# Fitting a Minibinder to an ESAT-6-like Protein

A lone tryptophan sits in the loop between the helices of our target, an ESAT-6-like protein from unclassified Oscillospiraceae. From there, a largely hydrophobic surface runs along the helices, facing a 90-residue minibinder.

Target sequence: MGNDRIEIDFHAAMESADALDQIAADLENALNNSYGEAMMRLSESWKGTNASFYQEKAAALMEQIQGSVNQIRSGAEEVRRTANRIHKAELLARTLAEARNY

Starting binder sequence: RIEEAIEEALRERRKYLSDEEYEAFVEFFEAAVELIRILPQVLPVISGTSDGPNFPGNPEELAKKYIESLLEILEFAEENPDEEDEEEEE

Co-folded model of the target and the binder:
Amino acid sequence: MGNDRIEIDFHAAMESADALDQIAADLENALNNSYGEAMMRLSESWKGTNASFYQEKAAALMEQIQGSVNQIRSGAEEVRRTANRIHKAELLARTLAEARNY
Amino acid sequence: RIEEAIEEALRERRKYLSDEEYEAFVEFFEAAVELIRILPQVLPVISGTSDGPNFPGNPEELAKKYIESLLEILEFAEENPDEEDEEEEE
Repeated sequence: MGNDRIEIDFHAAMESADALDQIAADLENALNNSYGEAMMRLSESWKGTNASFYQEKAAALMEQIQGSVNQIRSGAEEVRRTANRIHKAELLARTLAEARNY
Repeated sequence: RIEEAIEEALRERRKYLSDEEYEAFVEFFEAAVELIRILPQVLPVISGTSDGPNFPGNPEELAKKYIESLLEILEFAEENPDEEDEEEEE
């Protein structure tokens, strides 16, 4: 009963961290393999002075999105560390409570 | 919708682009929209954790900024065609 909730909460937190990592991976893959390829093809197909301004803005957006990928991954690591710490503390607290009440 | 705004902007600029350039722009914006749609997927995950990660910003506002950047790219092409290459041939 109490064990089930502690493990359910821990498992949910770890699943959330895995979900964040998956979103980061999907974002990075789309960034490099869809957006980056399309950006390069555009730069080859469209030429002129204004095309270089486009390349600059498109590359800046790519860098901003790479920053978001990095932040999501760091968030997943924080979730994992926090979940592990809380999980251990909750298990200890239950063990101590069970020793007293029974 | 975001796709509708981009499609309208591309349609308005179609006359300045060759068929090849237009296809490249379409592919670029389709890839960018797909990419930007991934970012808000963090919102449900963050809401599901008791101490979600510190995301340094609102993912929806960031996605809006990315869309506006894309639309600026299109406007820049229309407003600044290769007129700057118009030389003083006289």

The binder's second helix stretches from target W46 to target S16, while its third helix lies against target Y54, L61 and their neighbors. Each mutant is made from the incumbent, the best design so far, and compared with it. All structures and outcomes here are computed predictions, untested by experiment.

## The central patch and its flanks

Q: Is F to Y at position 28 beneficial, detrimental or neutral?

A: Neutral, by prediction. Binder F28 nestles among target Y35, A38, M39, L42 and A58. Tyrosine keeps these neighbors, reaches target Y54 and hydrogen-bonds to Y35. The cost of taking its hydroxyl out of water may offset that bond. The incumbent stays.

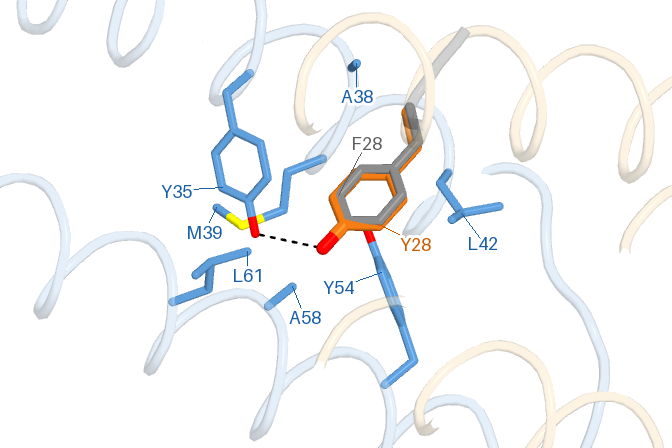
F to Y at position 28 near target Y35, L42 and Y54, with the old side chain gray, the new orange and target residues blue. In every panel, a dashed line is a polar contact in that particular model; some don't hold up in repeat predictions, and the text doesn't count them.

Q: Does combining K to T at position 15, T to I at 49, A to L at 77 and N to L at 80 give a gain-of-binding mutant?

A: Yes, it gains predicted binding and becomes the incumbent. Binder T49 only grazes target S16, whereas isoleucine settles against S16 and V79. Binder L80 rests on target N50, replacing a backbone hydrogen bond. Position 77 loses its contacts with target W46 and Y54, and position 15 stays outside the interface. Added hydrophobic contact may help, but no single mutation can take the credit.

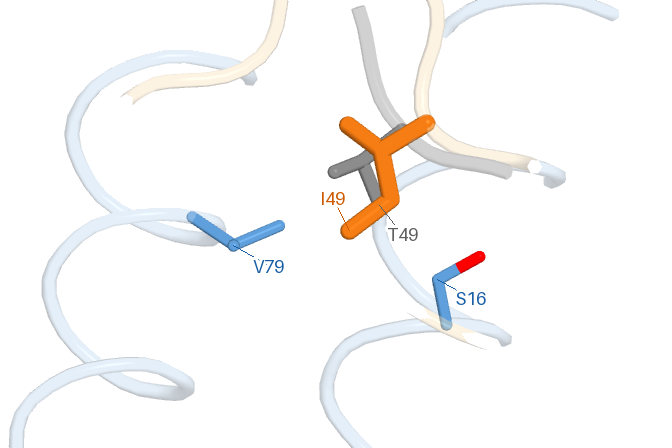
T to I at position 49, beside target S16 and V79.

Q: Would Q to W at position 41 be a step backward?

A: Yes, modelled binding worsens. Binder Q41 lies against target I23, which tryptophan hardly touches despite its size. The rigid ring probably fits this edge poorly.

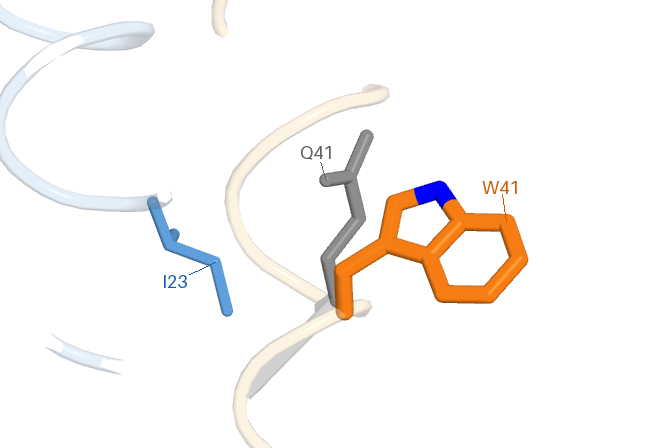
Q to W at position 41, beside target I23.

Q: How does a mutant with E to S at position 21, A to G at 31, I to F at 49 and Y to F at 66 rank against the incumbent?

A: Below it in predicted binding. Without its hydroxyl, binder residue 66 loses hydrogen bonds to target S68 and the Q64 backbone. The smaller residues at 21 and 31 loosen contact with target W46 and with S34 and Y35, respectively, while binder F49 keeps isoleucine's partners. Any of these losses could contribute.

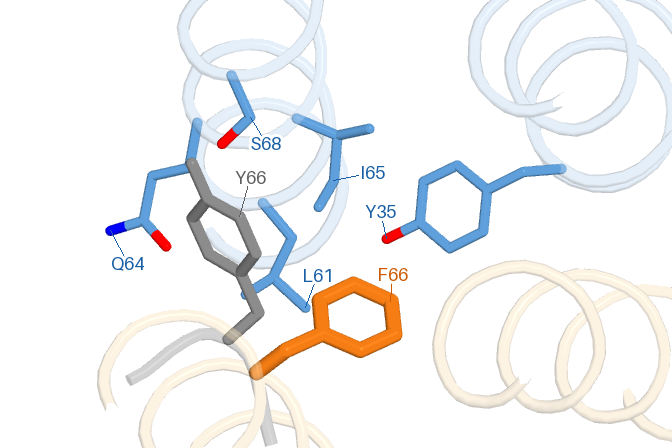
Y to F at position 66, near target L61, Q64, I65 and S68.

Q: How do F to H at position 28, A to S at 32, V to M at 45 and Y to A at 66 look together?

A: Very poor; computed binding deteriorates sharply. The mutant cannot be placed reliably, so its contacts are unknown. In the incumbent, binder F28 and A32 meet target Y35, V45 meets target L20, and Y66 covers target L61 and I65. Making the center more polar while removing the tyrosine ring plausibly undermines it.

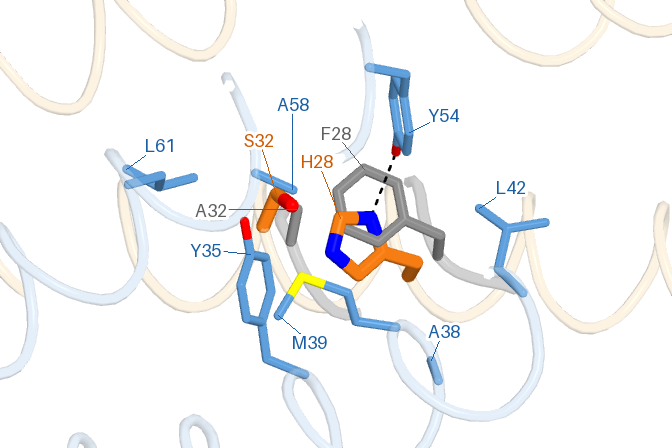
F to H at position 28 and A to S at 32, near target Y35, M39 and L42.

Q: Which label suits F to R at position 28, Y to T at 66, L to W at 70 and L to R at 80: beneficial, detrimental or neutral?

A: Strongly detrimental in the prediction, with no trustworthy bound arrangement. Arginine may bring charge into the hydrophobic patch that binder F28 fills, and threonine lacks the reach of binder Y66. The changes at 70 and 80, previously near target L61 and N50, could also matter.

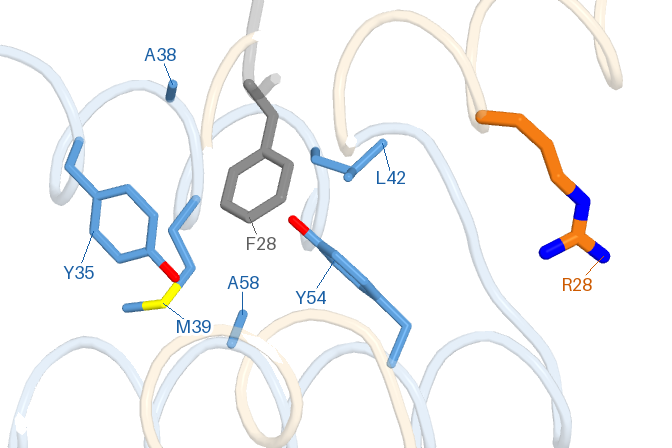
F to R at position 28, overlaid on the incumbent's pose near target Y35, M39 and Y54.

## The rim and the third helix

Q: Should I to R at position 38, F to L at 55 and E to L at 84 count as a gain-of-binding combination?

A: Yes, the predicted gain is large, and all three carry forward. Binder L84 leans on target W46, where glutamate has no lasting contact. Binder R38 keeps target L27 but gives up D26, and L55 merely brushes target Q71, I72 and G75, which phenylalanine covers. Leucine against tryptophan is an appealing explanation, though this mutant does not isolate it.

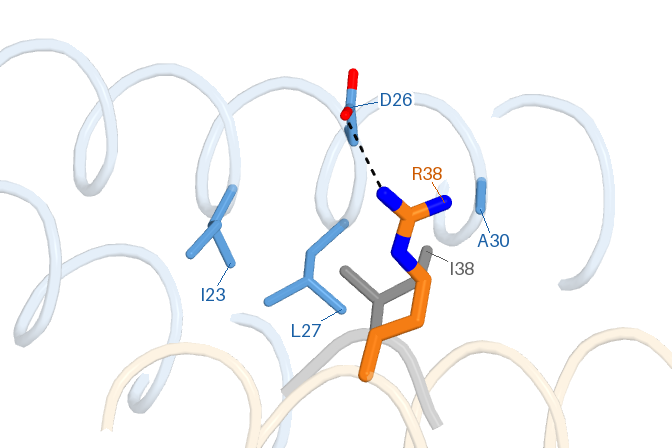
I to R at position 38, near target I23, D26, L27 and A30.

Q: Would E to D at position 23, L to N at 39, L to I at 55 and L to E at 84 set the binder back?

A: Yes, expected binding worsens greatly, and no dependable pose emerges. The incumbent offers clues: its E23 forms a salt bridge with target R41, L39 lies near target L27 and I72, and L84 covers target W46. Shortening the acid or making those leucines polar could each do harm.

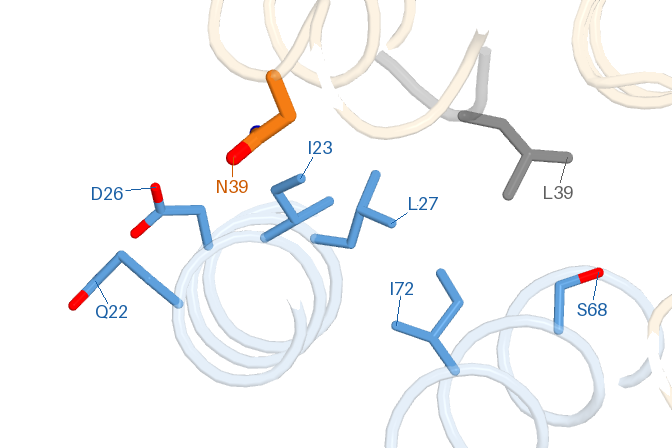
L to N at position 39, overlaid on the incumbent's pose near target L27, S68 and I72.

Q: Where does I to L at position 73 rank against the incumbent?

A: Level with it in modelled binding, so the incumbent stays. Both isomers lie against target Y54 and K57. Leucine adds target A58, while binder L70 loses its contact with target L61. This position seems to accept either shape.

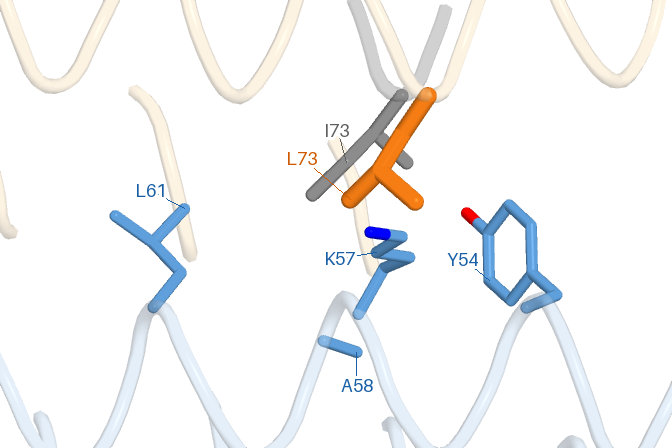
I to L at position 73, near target Y54, K57, A58 and L61.

Q: How does L to I at position 70 look for binding?

A: Very poor; predicted binding falls steeply. Binder L70 presses against target L61, which isoleucine only skims, and binder P53 loses target G75. Branching nearer the backbone may disturb helix packing, but these modest contact changes do not explain so large a drop.

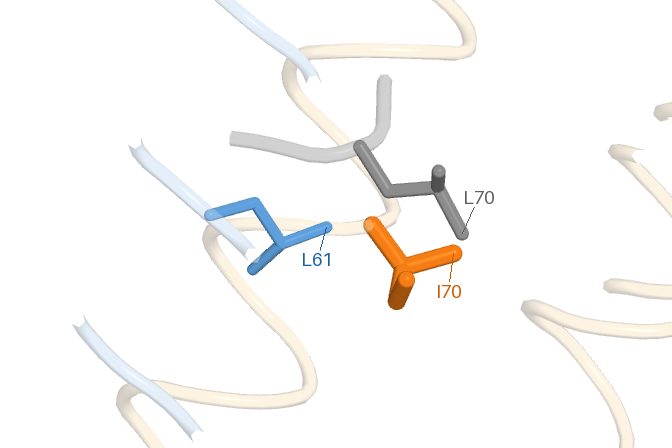
L to I at position 70, beside target L61.

## The loops and the tryptophan end

Q: Taken together, are E to Q at position 27, K to M at 65, L to I at 80 and L to D at 84 beneficial, detrimental or neutral?

A: Detrimental, as computed. Binder residue 27 trades its salt bridge with target R41 for a hydrogen bond and contact with A38. Positions 80 and 84 both release target W46, and 80 also leaves N50. Position 65 has no stable contact either way. Lost charge pairing and an uncovered tryptophan are both plausible causes.

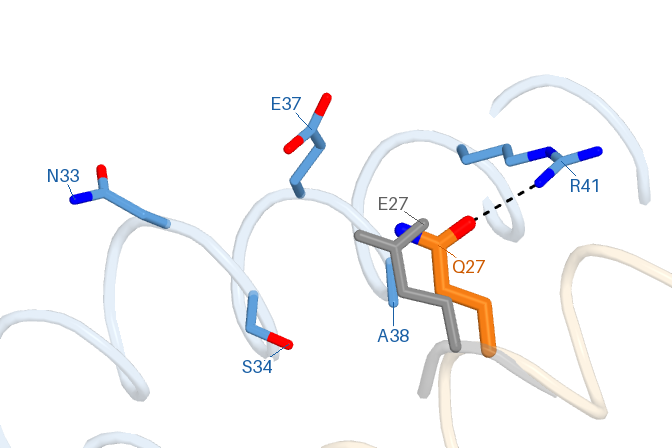
E to Q at position 27, near target S34, A38 and R41.

Q: Is L to I at position 55, on its own, a gain-of-binding mutation?

A: No, predicted binding is about unchanged, and leucine stays. Isoleucine sits against target G75, where leucine lightly touches Q71, I72 and G75. The earlier setback involving this mutation therefore probably comes from its companions or their combination.

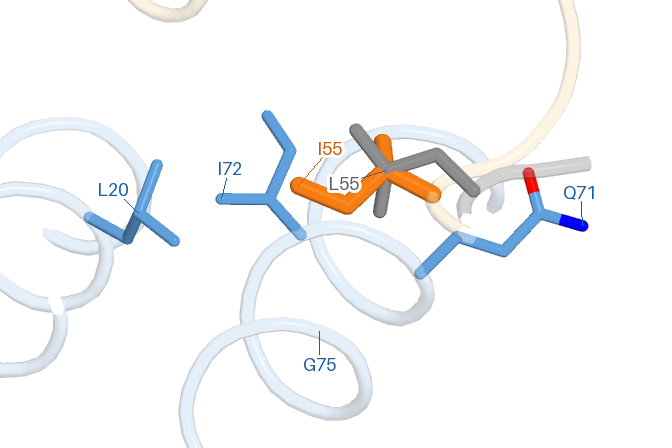
L to I at position 55, near target L20, Q71, I72 and G75.

Q: Would L to Q at position 80 be a step backward?

A: Yes, computed binding weakens. Binder L80 contacts target W46 and N50, while glutamine holds neither. Binder L84 also slips off W46, and F25 off target Y54, although binder E20 and E21 gain contacts nearby. Leucine may help organize this whole hydrophobic cluster.

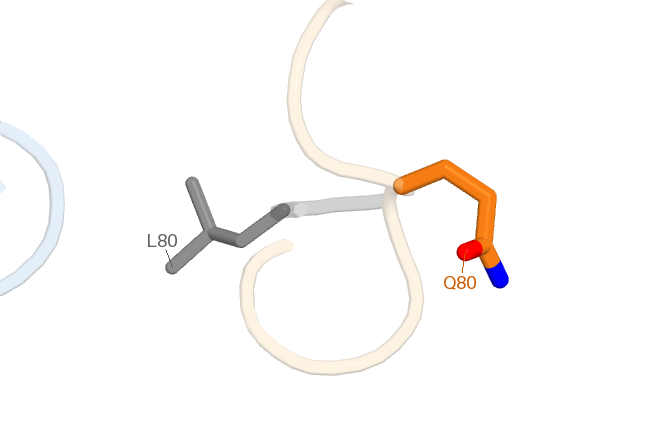
L to Q at position 80, with the old binder overlaid on the new pose.

Q: How should F to Y at position 25 be ranked against the incumbent?

A: Below it in expected binding. Binder F25 fits among target L42, W46 and Y54. Tyrosine loses Y54, and binder L70 and L80 lose target L61 and N50, respectively. The pocket seems to accommodate a hydroxyl less readily than the one around position 28.

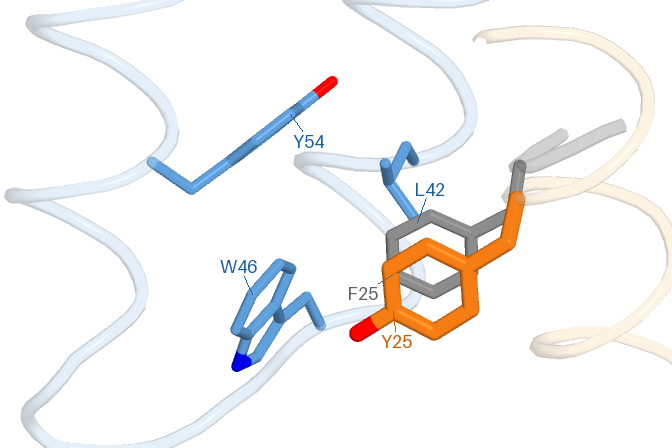
F to Y at position 25, among target L42, W46 and Y54.

Q: How do F to V at position 25, I to M at 49 and E to L at 87 look for binding?

A: Very poor; modelled binding drops heavily. Binder V25 retains target L42 but loses W46 and Y54. Binder M49 keeps target S16 and V79, while position 87 loses faint contact with the target loop around K47. The missing aromatic ring is the likeliest cause, though it is not tested alone.

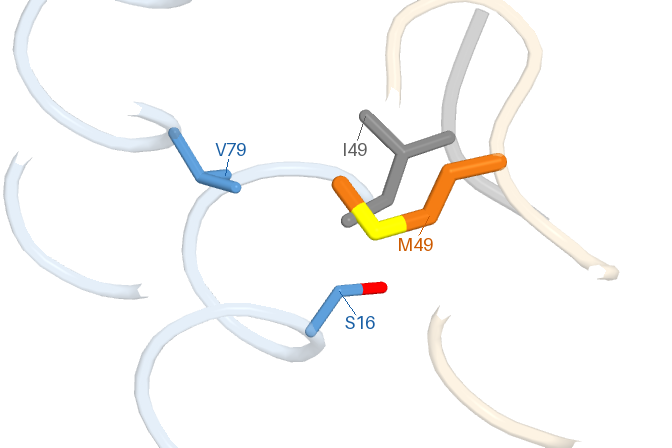
I to M at position 49, beside target S16 and V79.

Q: Which label fits E to Q at position 21: beneficial, detrimental or neutral?

A: Beneficial, by prediction, and the mutant becomes the incumbent. Binder E21 only brushes target L42, S45 and W46. Glutamine rests against S45 and hydrogen-bonds to its backbone. Unlike glutamate, its neutral amide can donate a hydrogen bond, which may suit the exposed carbonyls at a helix end.

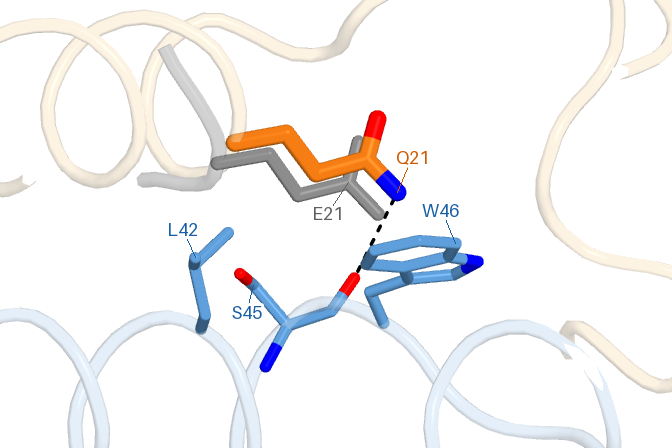
E to Q at position 21, near target L42, S45 and W46.

## The whole interface

This last incumbent is the best design overall, with predicted binding far better than the start and a confidently modelled interface. It carries the new binder residues T15, Q21, R38, I49, L55, L77, L80 and L84.

Final binder sequence: RIEEAIEEALRERRTYLSDEQYEAFVEFFEAAVELIRRLPQVLPVISGISDGPNLPGNPEELAKKYIESLLEILEFLEELPDELDEEEEE

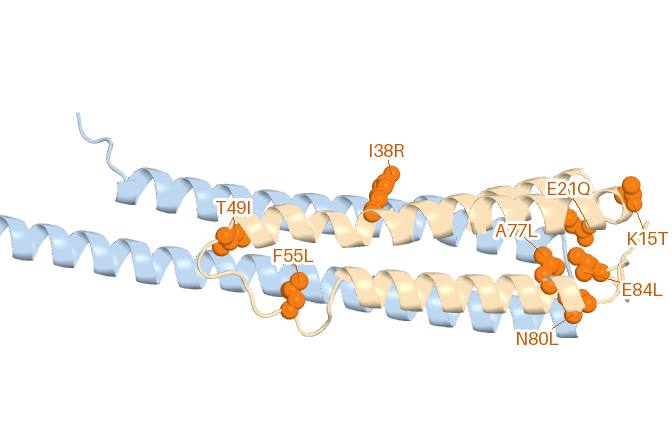
The final complex, with the target pale blue, the binder pale orange and side chains that differ from the start as orange spheres.

The predictions favor a long hydrophobic face built around aromatic residues. Binder position 25 suits phenylalanine against target L42, W46 and Y54, while 28 accepts phenylalanine or tyrosine beside target Y35. Binder Y66 supplies both packing and hydrogen bonds, though it is never changed alone.

Aliphatic side chains extend that face: leucine at 70 against target L61, leucines at 80 and probably 84 around target W46, and either leucine or isoleucine at 55 and 73. Binder L35, V42, V45 and I49 continue it toward the far end. Along the rim, the favored design puts glutamine at 21 beside target S45, and glutamates at 20, 23 and 27 around target R41.

The predictions argue against tyrosine at binder position 25, tryptophan at 41, isoleucine at 70 and glutamine at 80. Less directly, they discourage shrinking the aromatic residues, putting charge in the central patch or placing an acid at 84.